# A helical minibinder on a WG repeat-containing protein

The binder covers a surface of loops and strands on a WG repeat-containing protein from Bacteroidota, whose sequence here may be a single domain. It is a 69-residue minibinder that faces the target with its first and third helices. All structures and binding effects below come from computation, not measurement.

Target sequence: ANYSKIGKFNEIENGLALVKSIVGTYGLIDKNGKEVVPANYSKIGKFNEIENGLALVKSIVGTYGFIDKKGNEIIEPIYSLKQIESKQYKIVEK

Starting binder: SEERRRITAFARNEGIRVLREAKEEEARSGASKEEIERAVRRRLEEIARRYDVPPYVVDAFAREYASLN

Folding the sequences together gives this model.
Amino acid sequence: ANYSKIGKFNEIENGLALVKSIVGTYGLIDKNGKEVVPANYSKIGKFNEIENGLALVKSIVGTYGFIDKKGNEIIEPIYSLKQIESKQYKIVEK
Amino acid sequence: SEERRRITAFARNEGIRVLREAKEEEARSGASKEEIERAVRRRLEEIARRYDVPPYVVDAFAREYASLN
Repeated sequence: ANYSKIGKFNEIENGLALVKSIVGTYGLIDKNGKEVVPANYSKIGKFNEIENGLALVKSIVGTYGFIDKKGNEIIEPIYSLKQIESKQYKIVEK
Repeated sequence: SEERRRITAFARNEGIRVLREAKEEEARSGASKEEIERAVRRRLEEIARRYDVPPYVVDAFAREYASLN
């Protein structure tokens, strides 16, 4: 895939770099250049800031969710910022 | 909610691709950005009807395209 920008590895997460697509959305690639998180988000936060092992993501329509380091949407990006701030989502422990 | 899930599906399956294809077409063709913006909106509206998503979703994606250089 073609990216307009490639960030530094190990900044957002060990072994990963933030990438920006030609349409301004963000994803993550690994050190081999493999797309771990497709460039589908208007914003990807740093891992471990809000939930351990997860990064906050923002959709183009302005809703929020969380992804894990493998790119799985652990919390679907369907929540408002207020819902995130008030923890109106559940993470199922495994 | 069901509406939020439809919006997520719209974005994941179609909306981002529409924007990418339009940007690539802009780079290849002699069409003006305004012509492509109108085509993008029409295409997004058609898809939004199939996904039964509200108009603000189309507006969000159209605005995203219009803001690109």

Helix 1 initially runs from target E76 and I78, past V61 and I60, to I22 and V23. Helix 3 lies alongside, against target V61, I60 and V23. All mutations are in the binder, and each mutant is compared with the parent sequence, the best design up to that point.

## The middle of helix 1 and its neighbours

Next to the parent sequence, I16T+R20N+E64K is predicted to bind worse. In the parent, binder I16 rests against target N40 and I60, while R20 and E64 graze the loop around target V23. The mutant cannot be placed reliably, so its contacts are unknown. Threonine offers less hydrophobic surface than isoleucine, which may contribute.

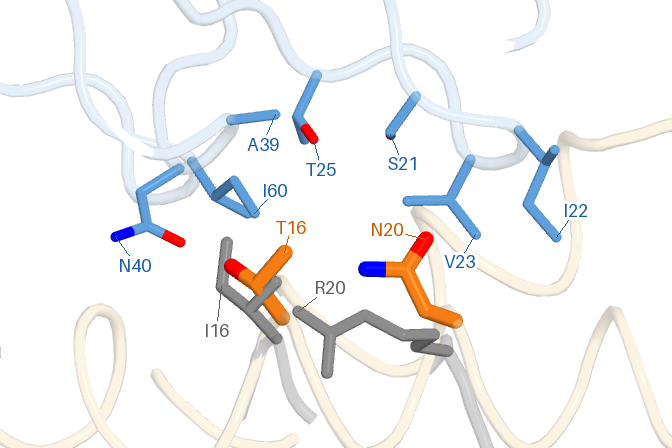
I16T+R20N near target V23, N40 and I60, with old side chains gray, new ones orange and target residues blue. Here and below, any dashes link polar atoms that lie close in one sampled model; the text goes by what most predictions agree on, which may be fewer bonds.

Once L19E+E24K+L68Y is adopted, the modelled binder holds the target more loosely. Binder L19 and L68 both lean on target V23 in the parent, and E24 brushes target I22. No dependable pose emerges, but a carboxylate and a bulky ring plausibly suit a small hydrophobic side chain less well than leucines do.

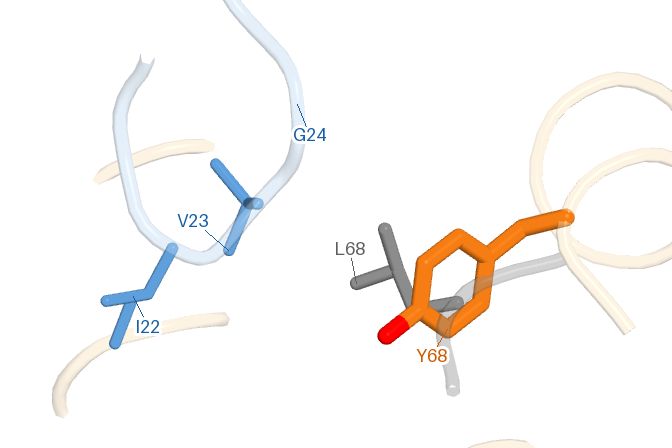
L68Y, laid onto the parent's pose, near target I22, V23 and G24.

For R5E+I16F+D52G, the computed outcome is negative for binding. Binder R5 forms a salt bridge with target E76, so glutamate would turn attraction into repulsion. Phenylalanine may also crowd target I60, while D52 is a loop residue away from the interface. With the mutant's position uncertain, these remain guesses.

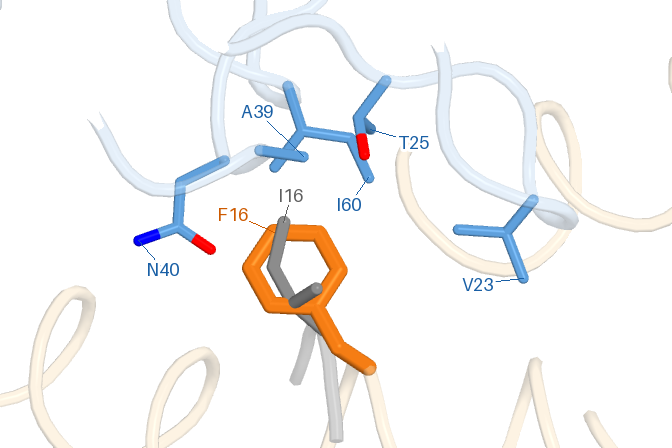
I16F near target T25, N40 and I60.

In the presence of R4M+I16N+E24R, predicted binding appears diminished. Binder R4 lies along target I78, a role methionine might fill, and position 24 is marginal. Asparagine at 16 would put a polar amide beside hydrophobic target I60, though there is no trustworthy complex to check this against.

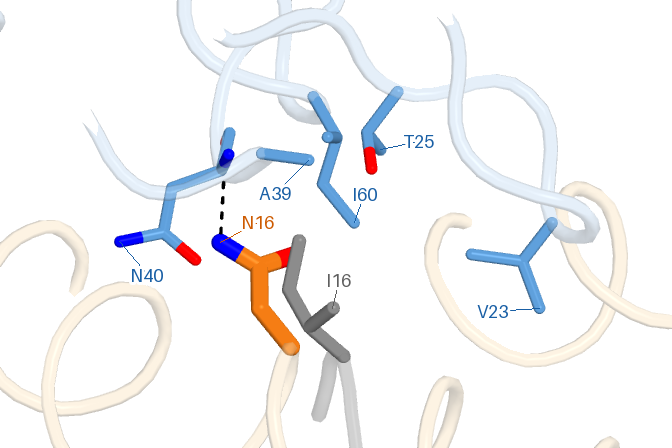
I16N near target T25, N40 and I60.

In our computational screen, R20Y+E24W+V57I is predicted to weaken binding. The original side chains only skim the target, R20 and E24 near target I22 and V57 near target V61. Enlarging light contacts with nonpolar bulk might seem useful, but the mutant finds no clear placement, and the contacts do not say why.

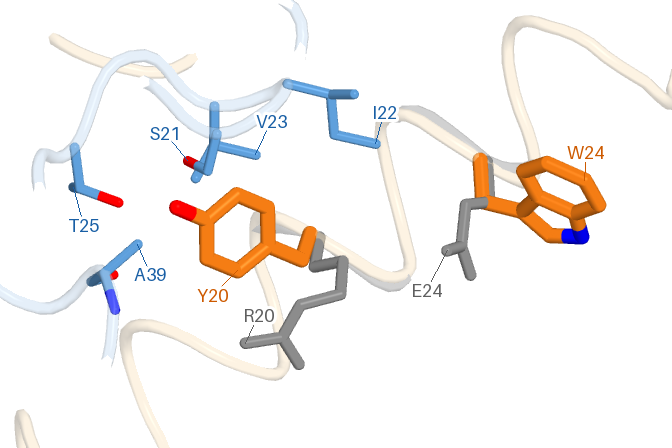
R20Y+E24W, laid onto the parent's pose, near target S21, I22 and V23.

## The ends of the binder and the rim around target V23

My read on S1W+L68Y: probably a loss in predicted affinity. Binder S1 just reaches target I78, and L68 covers target V23 from the other end of the chain. The docking is again unresolved. L68Y has now appeared in two losing mutants, which casts suspicion on tyrosine without isolating it.

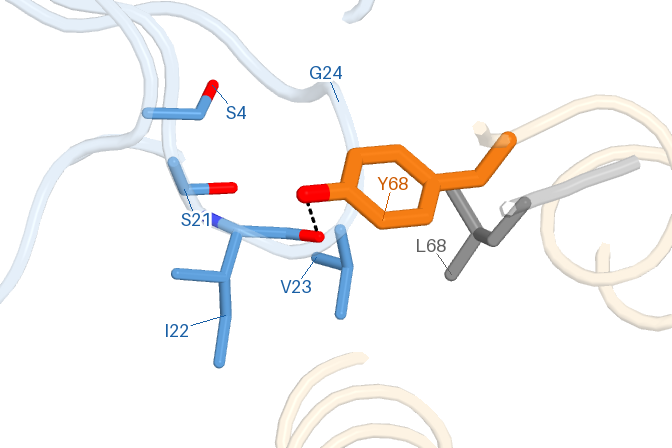
L68Y near target I22, V23 and G24.

Compared with the parent sequence, I16V+L19I+R20H binds worse in the model. Valine shortens the side chain facing target I60, and isoleucine and histidine reshape those beside target V23. No firm pose results. The first two changes stay hydrophobic, so reach and shape may matter as well as chemistry.

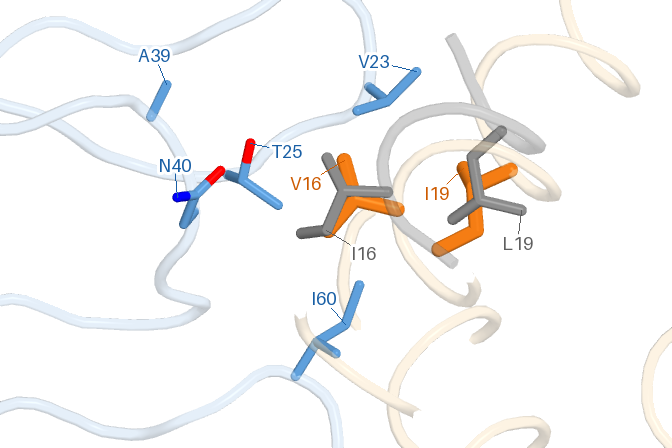
I16V+L19I near target V23, N40 and I60.

With I7K+L19Q+R20A adopted, the binder is expected to hold the target more loosely. Binder I7 sits against target V61 and L19 against target V23, and both become polar, while alanine removes the light touch of R20. Poorer hydrophobic cover is a reasonable inference, although the mutant's own contacts are undefined.

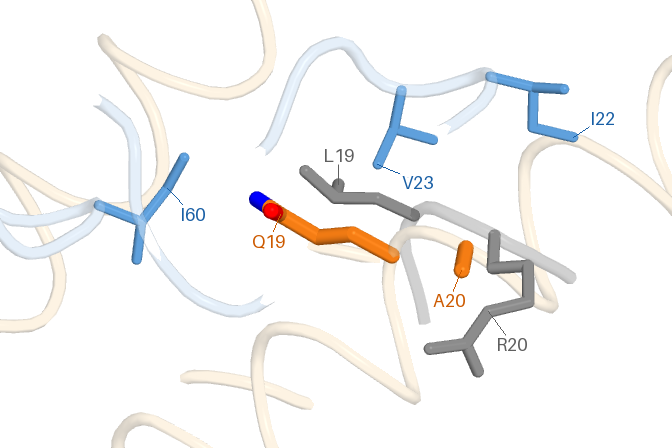
R20A+L19Q near target I22, V23 and I60.

The computed result for L19V+A60S is negative for binding. Valine may fall short of target V23, and serine adds a hydroxyl where the methyl of binder A60 meets target V61. Either could cost something, and the model gives no settled arrangement to tell them apart.

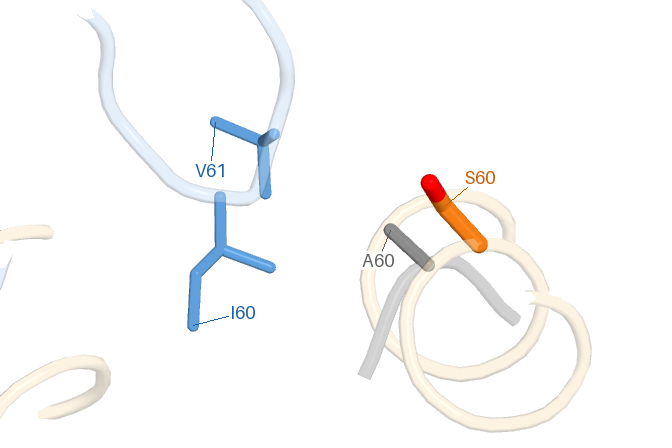
A60S, laid onto the parent's pose, near target I60 and V61.

## Helix 3 and the first turns of helix 1

With I7L+L19Q+F61R present, modelled binding appears diminished. Binder F61 lies across target I60 and V61, so arginine would bring a charge to a hydrophobic patch. The side chains facing target V61 from position 7 and target V23 from position 19 also change, and the mutant has no convincing binding mode.

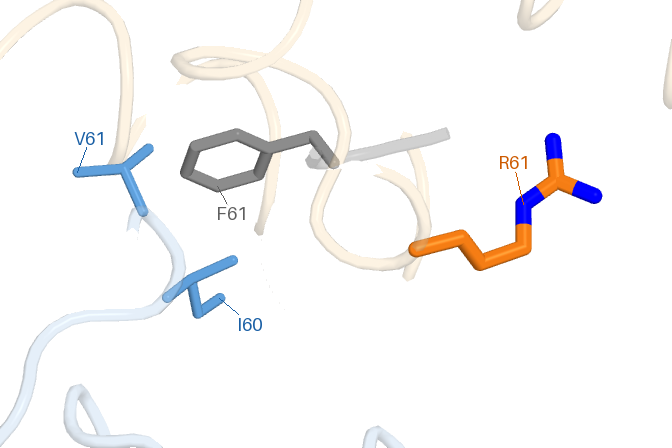
F61R, laid onto the parent's pose, near target I60 and V61.

The screen predicts that K23V+V57A+E64Q weakens binding. Binder K23 lays its long side chain against target I22, which valine may not reach. V57 lightly touches target V61, and E64 hovers by target V23, G24 and I60. Lacking a reliable structure, I cannot divide the loss among the three.

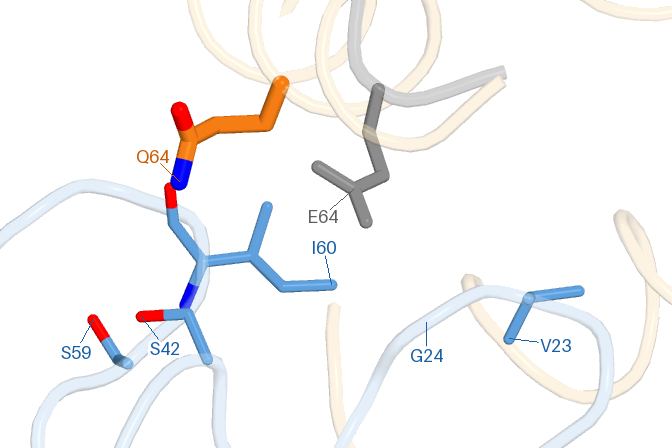
E64Q, laid onto the parent's pose, near target V23, G24 and I60.

My read on T8L+E64Q: probably a large gain in predicted affinity. Binder T8 only grazes target P77 and I78, whereas L8 settles against target E76 and P77. Q64 hydrogen-bonds to the backbone of target V23 and rests against target I60. Leucine brings more nonpolar surface, and glutamine can donate a hydrogen bond where glutamate cannot. E64Q was also in the previous, losing mutant, so it does not guarantee a gain. Both mutations enter the parent sequence.

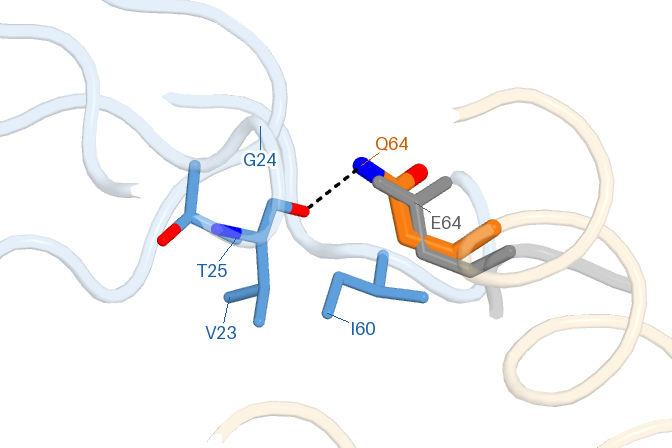
E64Q near target V23, G24, T25 and I60.

Next to this new parent, I16L+I36R+F61V is predicted to bind better. Binder L16 keeps the contact with target I60 and trades target N40 for T25. Position 36, on helix 2, stays clear of the target. Binder V61 only brushes target I60, giving up the broader contact of phenylalanine.

Elsewhere, binder A11 now meets target I60, and R5 lies against target E76 and I78. The smaller residue at 61 may let helix 1 settle closer, or leucine may fit better at 16. All three mutations are carried forward.

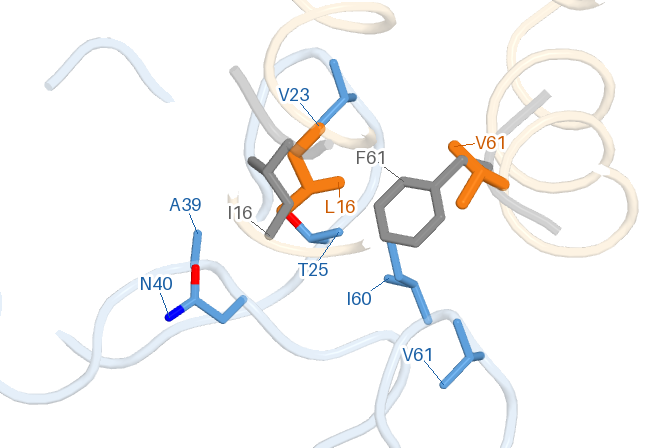
I16L+F61V near target T25, N40, I60 and V61.

Once A11K+L68M is introduced, the binder is predicted to hold the target far more loosely. Binder A11 sits against target I60, where a long, charged lysine probably has little room. Methionine replaces the leucine on target V23 and could contribute too. The mutant cannot be positioned with confidence.

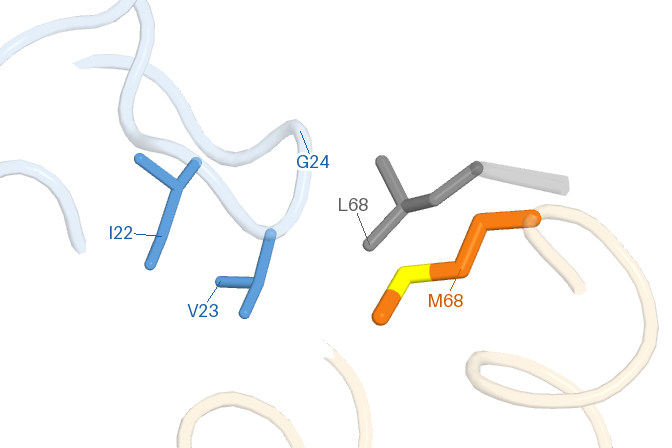
L68M near target I22, V23 and G24.

## The outer faces and the polar contacts

For N13R+Y56F+R63E, the computed outcome is essentially flat for binding. None of these binder positions, on helices 1 and 3, keeps in touch with the target before or after. That probably explains why even a charge reversal is tolerated. The parent sequence is retained.

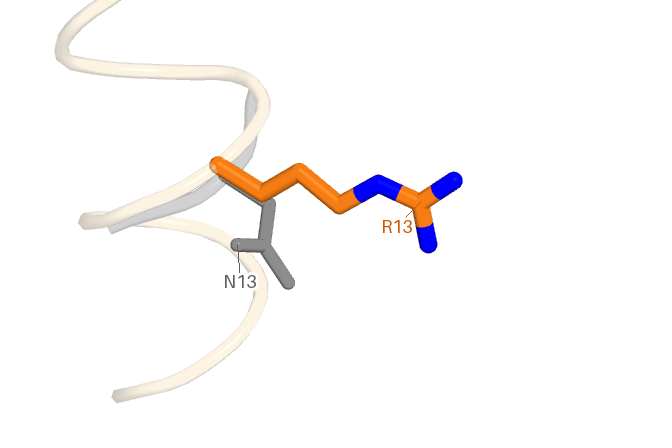
N13R, with no target residue close enough to draw.

In the presence of A39R+Y56F+R63E, predicted binding appears about unchanged. Binder position 39, on helix 2, stays off the target like the other two. The hydrogen bond from binder R12 to target Y41 disappears, suggesting that this bond alone is not decisive. The parent again stays.

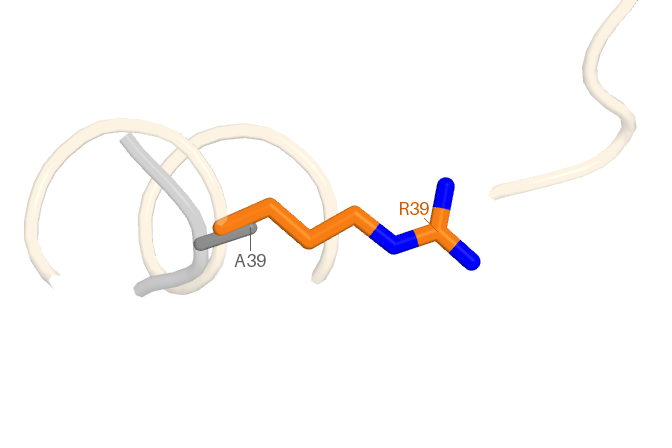
A39R, with no target residue close enough to draw.

In the screen, I7L+L8T+S67R is predicted to weaken binding greatly. Binder position 7 loses target V61, position 8 loses target P77, and R12 loses its bond to target Y41. Position 67 makes no lasting contact either way. Q64 is still present, so the hydrophobic pair at 7 and 8 likely matters, though reverting L8 is not tested alone.

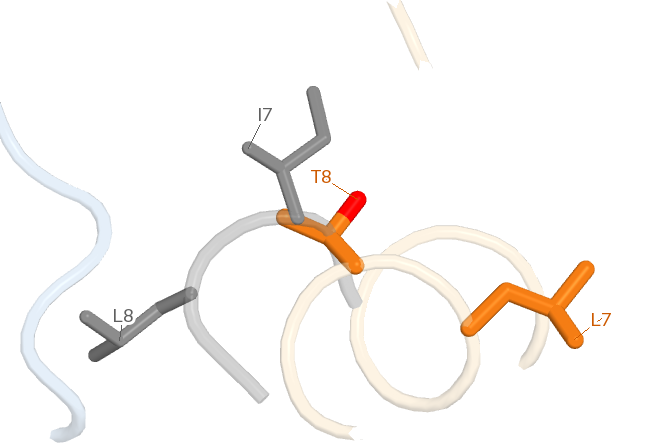
L8T+I7L, with the parent binder laid onto the new pose and no target residue close enough to draw.

My read on R12K+Q64I: probably a large loss in predicted affinity. In the parent, binder R12 hydrogen-bonds to target Y41 and forms a salt bridge with target E73, whereas K12 merely leans on target N40. Binder I64 touches target I60 but cannot make the hydrogen bonds that Q64 forms with the backbone of target V23 and G24. Binder A60 also loses target V61. Keeping the charge at 12 and adding hydrophobic bulk at 64 apparently cannot replace these directional polar contacts.

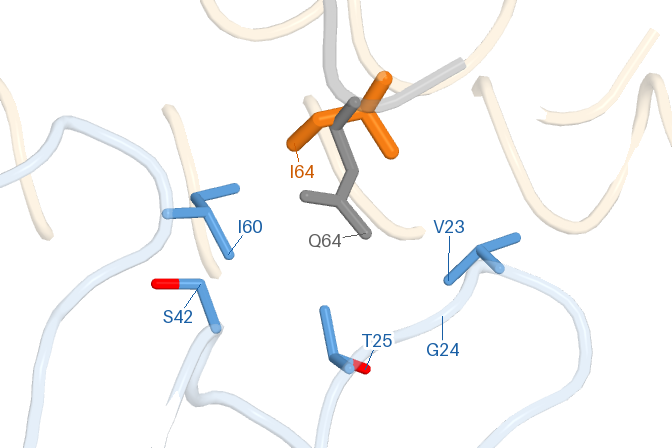
Q64I near target V23, G24 and I60.

## The whole interface

The best design carries T8L+I16L+I36R+F61V+E64Q. It is predicted to bind far better than the starting binder, with a confidently modelled interface.

Final binder: SEERRRILAFARNEGLRVLREAKEEEARSGASKEERERAVRRRLEEIARRYDVPPYVVDAVARQYASLN

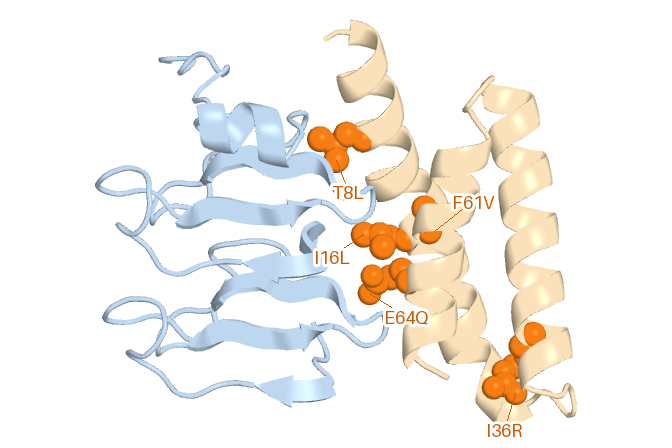
The final complex, with the target pale blue, the binder pale orange and side chains that differ from the start as orange spheres.

The predictions favor aliphatic side chains over the target's hydrophobic residues. Binder I7 and a small A60 meet target V61, and L8 meets target P77. A small A11 and L16 cover target I60, while L19 and L68 cover target V23. The long side chains of binder R20 and K23 finish this edge at target V23 and I22. Binder position 61 does not need an aromatic ring.

They also favor hydrogen-bond donors around that core. Binder Q64 engages the backbone of target V23 and G24, and R12 reaches target Y41 and E73. Binder R5 pairs with target E76, and R4 bonds to target Q83 and the backbone of target I78.

Mutations were always tested in groups, so single-position preferences are inferences. The predictions argue against polar or charged replacements at binder positions 7, 11, 16, 19 and 60, an acid at 5, tyrosine at 68, and giving up the donors at 12 and 64 together. Even conservative swaps at 7 and 19 appear only in losing mutants, whereas the changes tried at 13, 39, 56 and 63, away from the target, leave predicted binding about the same.